# Designing a minibinder against KaiB

How can a small protein grip a surface that mixes greasy side chains, charged ones and a β-strand's polar backbone? Each asks for different chemistry. That is the problem posed by this site on KaiB, a circadian clock protein, here from Myxococcia. All structures and binding outcomes below are computational predictions, and none comes from an assay.

Target sequence, possibly one domain of the protein: MANRYELELFVVGHSAKAERAESNLRRLCEARLAGRYDLRVTDVLEDAEAAEEANIIATPTLLRRAPLPVRMVVGDLSHRGALLRGLGLEDSDSDGDGDGDSDEVCSDE

Starting binder, 68 residues: SLSKKEFKIIFKSISSLIKKSNDDEEKMKLAKLLAKLLEYYDDDDDDEEFFLSFQIGNITIFFIASAN

Predicted structure:
């Protein structure tokens, strides 16, 4: 897999809950997936059809469209552990999981 | 307000119904109920997580409620 993450965060409006979920998700993606993700934030009030097509049942909801299989994470998205679990990253400390990654491009700075 | 004890009982009951169901519409209705339950839960406990995963169609759905 190219390991490019295609993520969509569904929210309702600009509530504090929605803003925290988005901020936490962006921070996590930059820490763990820098250069390897696309994040789309979809406000259900502005695009209800997108939410219906994705079968969104609550907000905020994180939908991982890639890599497959598709995952939908519902519930407390303000917690880093929940986001890591939903993204499939719960035990990774680097952008590659292999000991070999330390001898690849680990020195771009 | 919904206590942690009441939340656990209801969460487990809904989870069991979802896992027993073979009807995607029924699963979706139960998942919506569970999402509503999560909105009523004000958890101040520090480390307990409630986790459920199941499939509807080709999508894996994760419900997570975690304490701070």

The binder's second strand pairs with KaiB's backbone from Val70 to Asp76. Its second helix lies against KaiB Ile57, while its first strand and the preceding loop meet KaiB Arg85. Every change is in the binder, and each variant is built from, and compared with, the best design so far.

## 1. Met28→Phe/Ala31→Met/Glu49→His/Ile59→Met

What do these changes across helix, loop and strand do?

Result: The variant is predicted to bind worse, with no reliable pose. Met28 had rested on KaiB Asn55 and Ile57, and Ile59 on KaiB Val70. Histidine may be a poor substitute for Glu49's salt bridge to KaiB Arg85, but no change is tested alone.

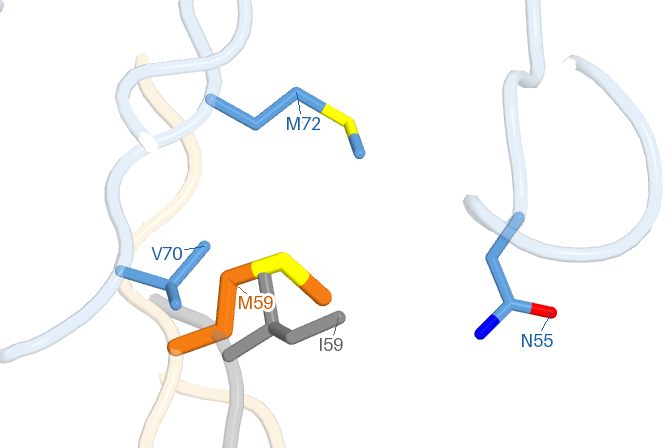
Ile59→Met near KaiB Asn55, Val70 and Met72, with the old side chain gray, the new one orange and target residues blue. Only one of the repeated predictions is pictured each time, with dashes for its possible hydrogen bonds; the text counts only contacts that most of the models share.

## 2. Phe51→Gln/Phe62→Trp/Ile64→Lys

What happens when both strands change?

Result: The variant underperforms badly in silico and cannot be placed confidently. Phe51 had packed against KaiB Arg85, Phe62 against KaiB Arg71 and Val73, and Ile64 against KaiB Ala82. Glutamine and lysine plausibly disrupt this nonpolar packing, and tryptophan may crowd it.

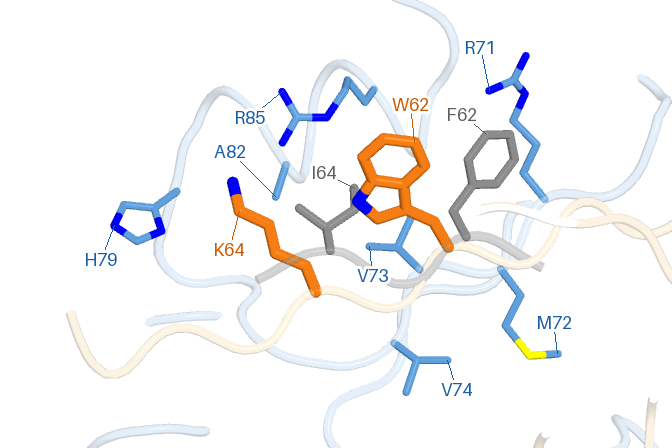
Phe62→Trp/Ile64→Lys near KaiB Arg71, Val73, Ala82 and Arg85.

## 3. Asp44→Glu

Does a longer acid in this loop matter?

Result: The change is predicted to be harmless, and is not kept. The charge stays the same, and neither side chain touches KaiB consistently.

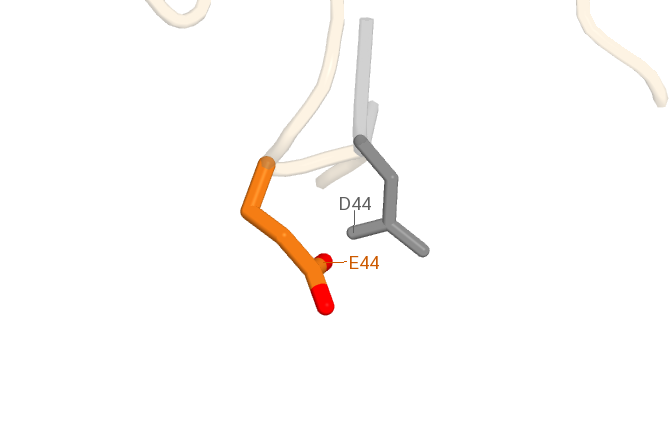
Asp44→Glu, with the old binder overlaid on the new pose and no target residue close enough to draw.

## 4. Ala31→Glu/Lys32→Leu/Thr60→His/Ile61→Phe

How does altering the second helix and second strand together fare?

Result: Predicted binding is far worse, and the pose is uncertain. Lys32 had leaned on KaiB Ile57, Thr60 had paired with the target's backbone, and Ile61 had touched KaiB Met72. Glu31 may put charge beside greasy Ile57, though any of the changes could contribute.

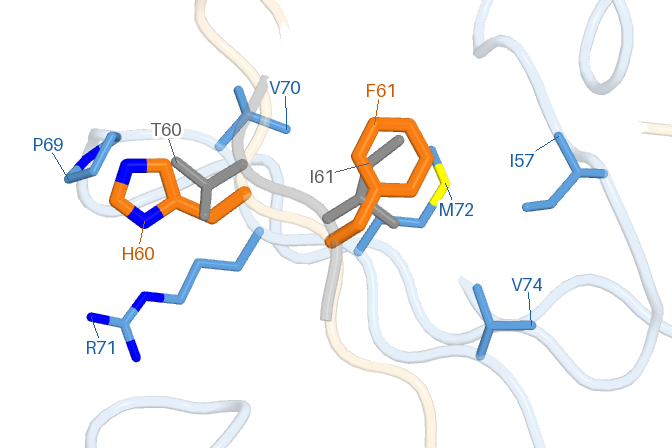
Thr60→His/Ile61→Phe near KaiB Val70, Arg71 and Met72.

## 5. Leu38→Phe/Phe51→Leu/Ile59→Ser

What follows from enlarging a helix residue and shrinking two strand residues?

Result: This variant underperforms in silico, without a dependable pose. Leu38 had only grazed KaiB Gly75. Smaller side chains at 51 and 59 may cover KaiB Arg85 and Val70 less well.

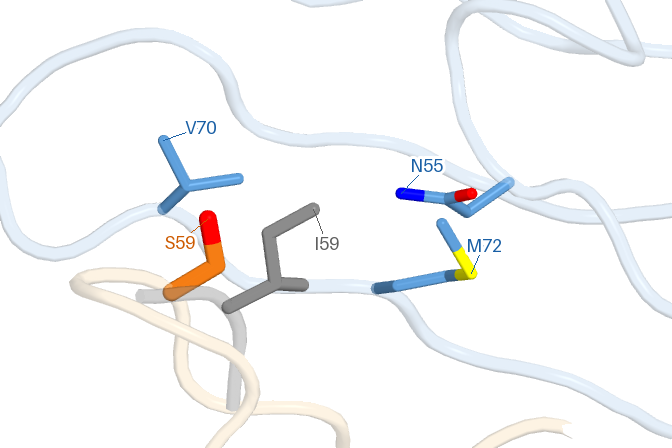
Ile59→Ser near KaiB Asn55, Val70 and Met72.

## 6. Met28→Val/Ala31→Phe/Ala35→Met/Ile64→Ser

What about a reshaped helix face with serine on the strand?

Result: The combination is predicted to be harmful, leaving the binder's placement unresolved. Both alanines had brushed KaiB Ile57, so larger residues might crowd it. Serine also offers less nonpolar surface to KaiB Ala82.

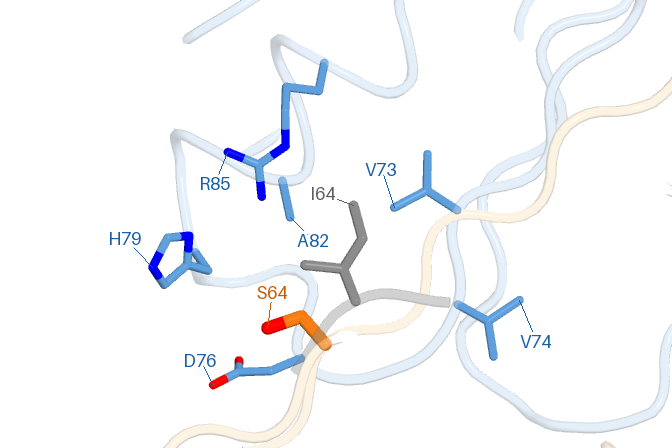
Ile64→Ser near KaiB Val73, Asp76 and Ala82.

## 7. Ala31→Arg/Ile59→Tyr/Ile61→Asn/Phe62→His

How does a more polar helix and strand perform?

Result: It is predicted to bind much worse, and no trustworthy pose emerges. The replaced strand residues had packed along KaiB Val70 through Val73. Polar groups there may shed water without finding hydrogen-bond partners.

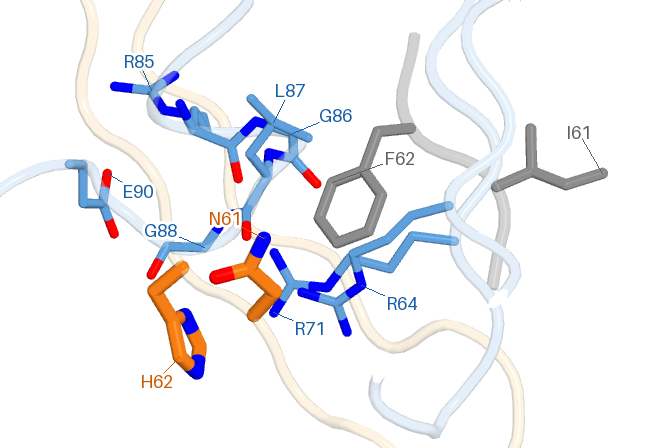
Phe62→His/Ile61→Asn, overlaid on the earlier design's pose, near KaiB Arg64, Arg71 and Arg85.

## 8. Asp44→Glu/Ile59→Thr/Thr60→Ile/Phe62→Leu

What does this reshuffling of the second strand, plus a loop change, do?

Result: The variant outperforms in silico and becomes the best design so far. Thr59 still touches KaiB Val70. Ile60 keeps the backbone hydrogen bonds and adds packing on KaiB Pro69, while Leu62 retains phenylalanine's contacts and also reaches KaiB Arg85. Asp44→Glu was neutral alone, so the strand changes probably account for the gain.

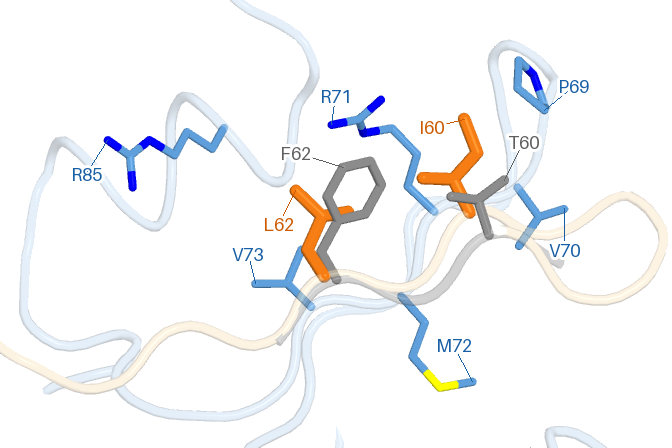
Phe62→Leu/Thr60→Ile near KaiB Pro69, Arg71, Val73 and Arg85.

## 9. Phe51→Asp

What if the first strand trades a ring for an acid?

Result: This single change is predicted to be very harmful, and the pose becomes unreliable. Phe51 had lain against KaiB Arg85. Aspartate could in principle pair with arginine, but nonpolar packing apparently matters more here, for the interface or the binder's fold.

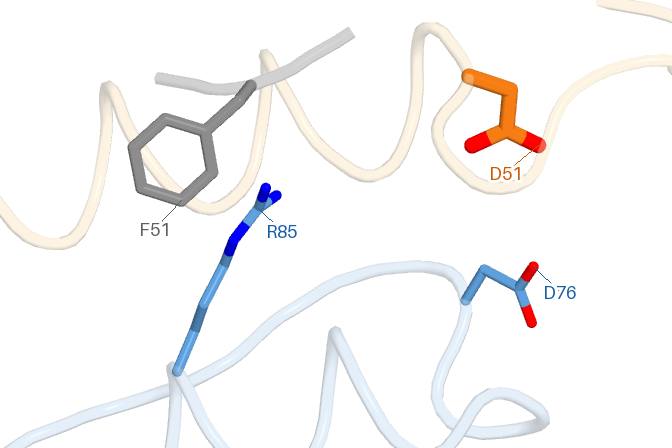
Phe51→Asp, overlaid on the earlier design's pose, near KaiB Asp76 and Arg85.

## 10. Leu38→Ile/Ile64→Val/Asn68→Asp

Do these conservative substitutions register?

Result: Predicted binding is about the same, so none is kept. Ile38 grazes KaiB Gly75 as leucine did, and Asp68 loses a faint touch on KaiB His79. Val64 keeps its backbone bonds and KaiB Ala82 but no longer packs on KaiB Arg85.

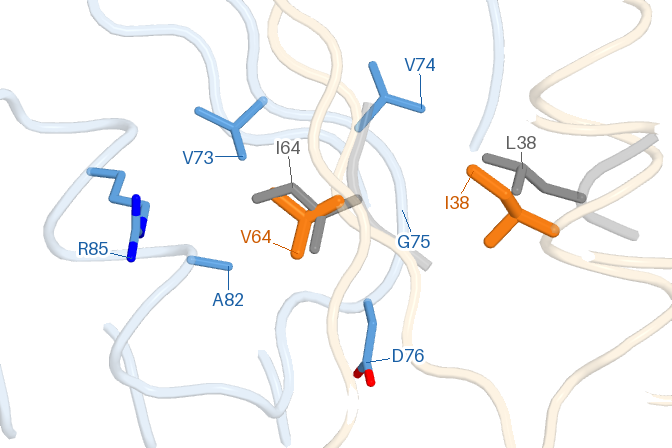
Ile64→Val/Leu38→Ile near KaiB Gly75, Ala82 and Arg85.

## 11. Ile61→Lys/Leu62→Asp/Phe63→Val/Ala67→Thr

What comes of adding charges to the second strand and altering nearby residues?

Result: The variant falls far behind in silico, with no convincing pose. Lysine and aspartate bring charge beside KaiB Met72 and Val73, while valine removes the ring that lay on KaiB Ile57 and Val74. Either effect could be costly.

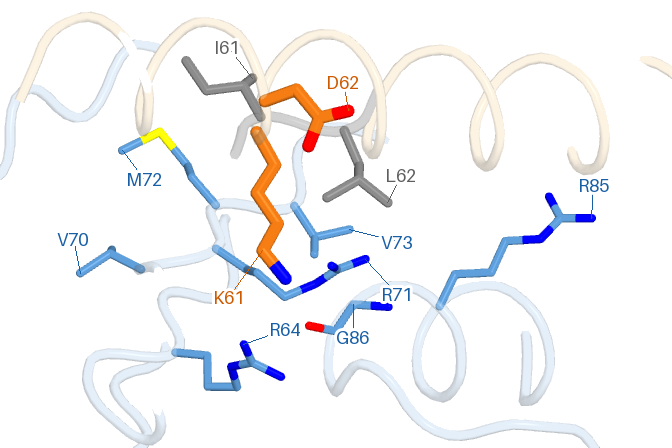
Leu62→Asp/Ile61→Lys, overlaid on the earlier design's pose, near KaiB Arg71, Met72 and Val73.

## 12. Ile64→Val

What does this change do alone?

Result: It is predicted to be harmless but brings no gain, so isoleucine stays. Backbone bonds to KaiB Val74 and Asp76 persist, as does packing on KaiB Ala82. The lost contact with KaiB Arg85 seems dispensable.

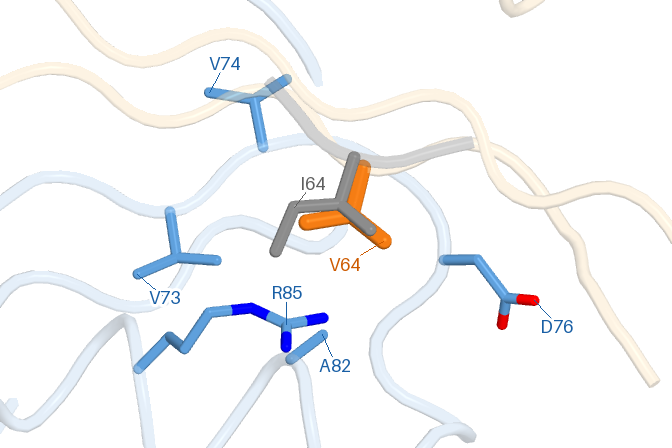
Ile64→Val near KaiB Val74, Asp76, Ala82 and Arg85.

## 13. Glu49→Ile/Phe50→Tyr/Ser53→Glu

What happens when an acid moves from the loop into the first strand, alongside a new tyrosine?

Result: The variant is predicted to bind better and is carried forward. Ile49 gives up the salt bridge to KaiB Arg85 and packs on KaiB His79. Position 53, previously out of contact, now forms salt bridges with KaiB Arg71 and Arg85, while position 50 still has no steady partner. The pose shifts, bringing Phe51 onto KaiB Ala82 and Leu62 off KaiB Val73. The acid may be better placed, but its contribution is not isolated.

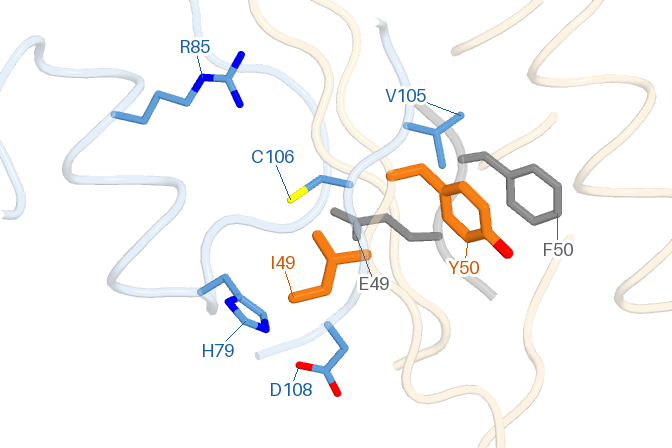
Glu49→Ile/Phe50→Tyr near KaiB His79, Arg85 and Cys106.

## 14. Ile49→Asp/Thr59→Tyr/Ile60→Phe/Ile64→Tyr

How do aromatic rings along the second strand and an acid in the loop fare?

Result: They underperform in silico. Tyr59 adds a hydrogen bond to KaiB Ala54's backbone and packing on KaiB Leu63 and Met72, and Phe60 keeps isoleucine's contacts. However, Tyr64 trades KaiB Val73 for His79, which Asp49 now only skims, and Phe51 leaves KaiB Ala82. New contacts need not mean a better fit.

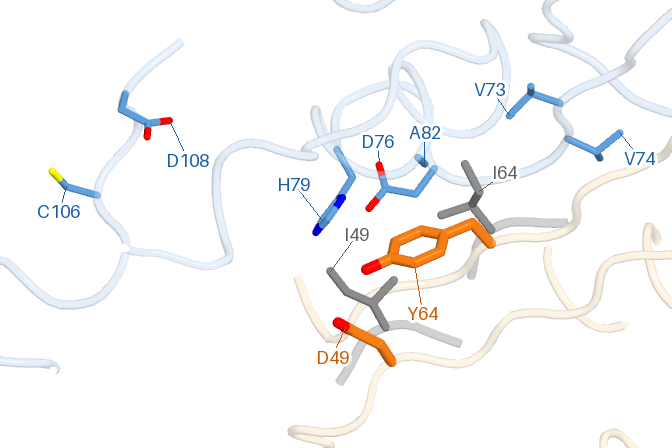
Ile64→Tyr/Ile49→Asp near KaiB Val73, His79 and Ala82.

## 15. Ala35→Ile/Phe63→Leu/Ile64→Leu

Are these nonpolar residues interchangeable?

Result: The swap is predicted to be very harmful, and the binder has no settled placement. Ile35 may crowd KaiB Ile57, Leu63 lacks the ring that covered KaiB Ile57 and Val74, and Leu64 loses the β-branching that suits a strand. Their effects cannot be separated.

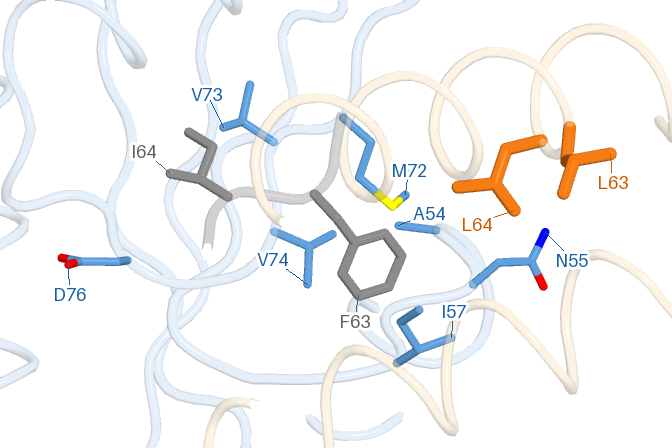
Ile64→Leu/Phe63→Leu, overlaid on the earlier design's pose, near KaiB Ile57, Val73 and Val74.

## 16. Lys12→Glu/Asp42→Gly/Leu52→Thr

What do changes in the first helix, a loop and the first strand do?

Result: They are predicted to be helpful and are kept. None of these positions touches KaiB steadily, before or after, although Ile61 gains packing on KaiB Met72. The contacts leave the improvement largely unexplained.

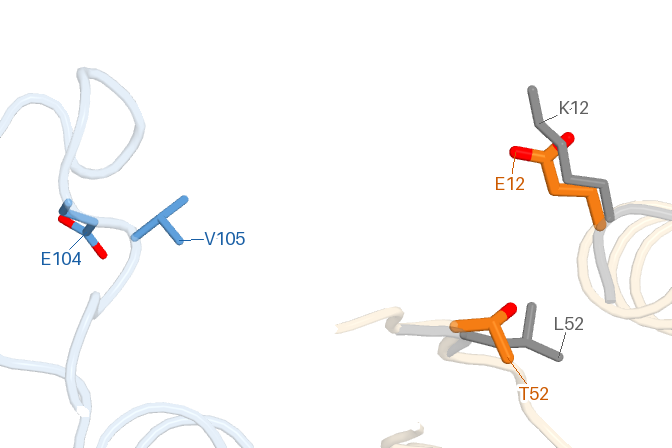
Lys12→Glu/Leu52→Thr near KaiB Glu104 and Val105.

## 17. Ala31→Leu/Glu53→Gln/Ile61→Phe

What if two side chains grow and an acid becomes an amide?

Result: The variant is predicted to bind worse. Leu31 now packs on KaiB Ile57 and Phe61 still meets KaiB Met72, but neutral Gln53 loses the salt bridge to KaiB Arg71. Phe63 also leaves KaiB Ile57, and Phe51 leaves KaiB Ala82. Lost charge pairing and crowding are both plausible causes.

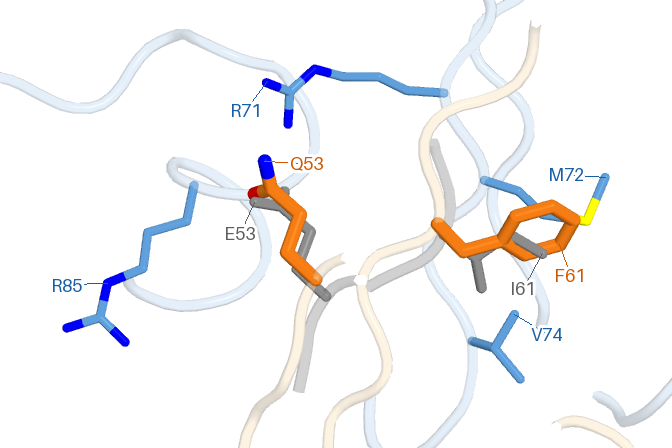
Ile61→Phe/Glu53→Gln near KaiB Arg71, Met72 and Val74.

## 18. Leu62→Ser

What does a small polar residue do in the middle of the second strand?

Result: It outperforms in silico and is retained. Ser62 keeps the backbone bonds to KaiB Met72 and Val74 but gives up packing on KaiB Arg85. Phe51 moves from KaiB Ala82 onto Arg85 and Gly86, and Ile64 gains packing on KaiB Asp76. A small, uncharged side chain may let its neighbors settle more closely.

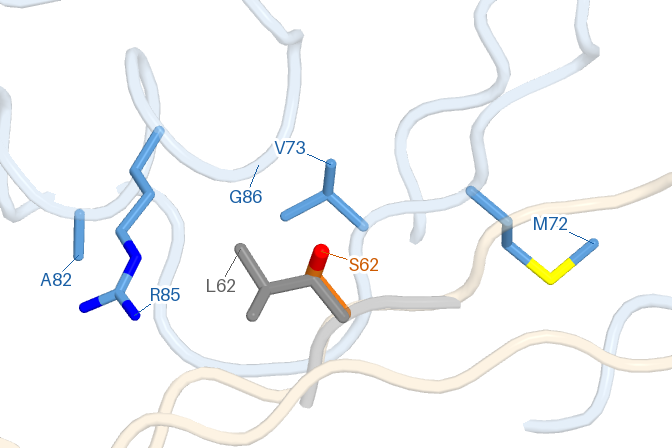
Leu62→Ser near KaiB Met72, Val73, Arg85 and Gly86.

## What does KaiB want from a binder?

The best design overall combines variants 8, 13, 16 and 18. It is predicted to bind far better than the start, with a confidently modelled interface.

Final sequence: SLSKKEFKIIFESISSLIKKSNDDEEKMKLAKLLAKLLEYYGDEDDDEIYFTEFQIGNTIISFIASAN

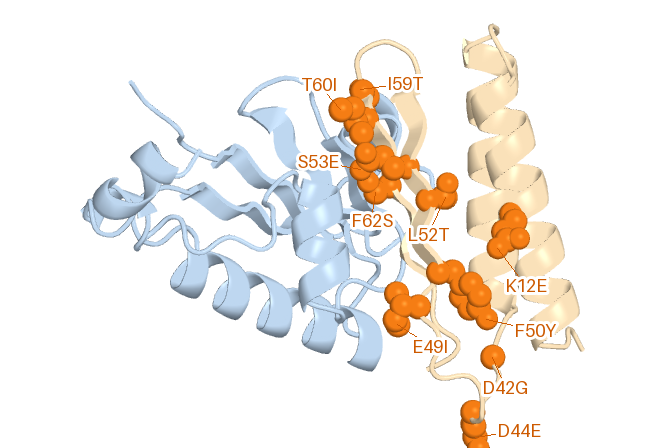
The final complex, with KaiB pale blue, the binder pale orange and side chains that differ from the start as orange spheres.

The predictions favor a strand whose backbone, at binder positions 60, 62 and 64, pairs with KaiB Val70, Met72, Val74 and Asp76. Along it, they favor β-branched residues at 59, 60 and 61, small serine at 62, phenylalanine at 63 over KaiB Ile57 and Val74, and isoleucine or valine at 64 against KaiB Ala82. Beside it, they favor Phe51 on KaiB Arg85, Glu53 opposite KaiB Arg71 and Ile49 on KaiB His79, with the helix's Lys32 and Ala35 resting on KaiB Ile57.

The clearest thing to avoid is aspartate in place of Phe51. Charges at 61, 62 or 64, added rings along the pairing strand and larger residues at 31 or 35 also appear in variants predicted to bind worse. Those were tested only in combinations, so the warnings are tentative.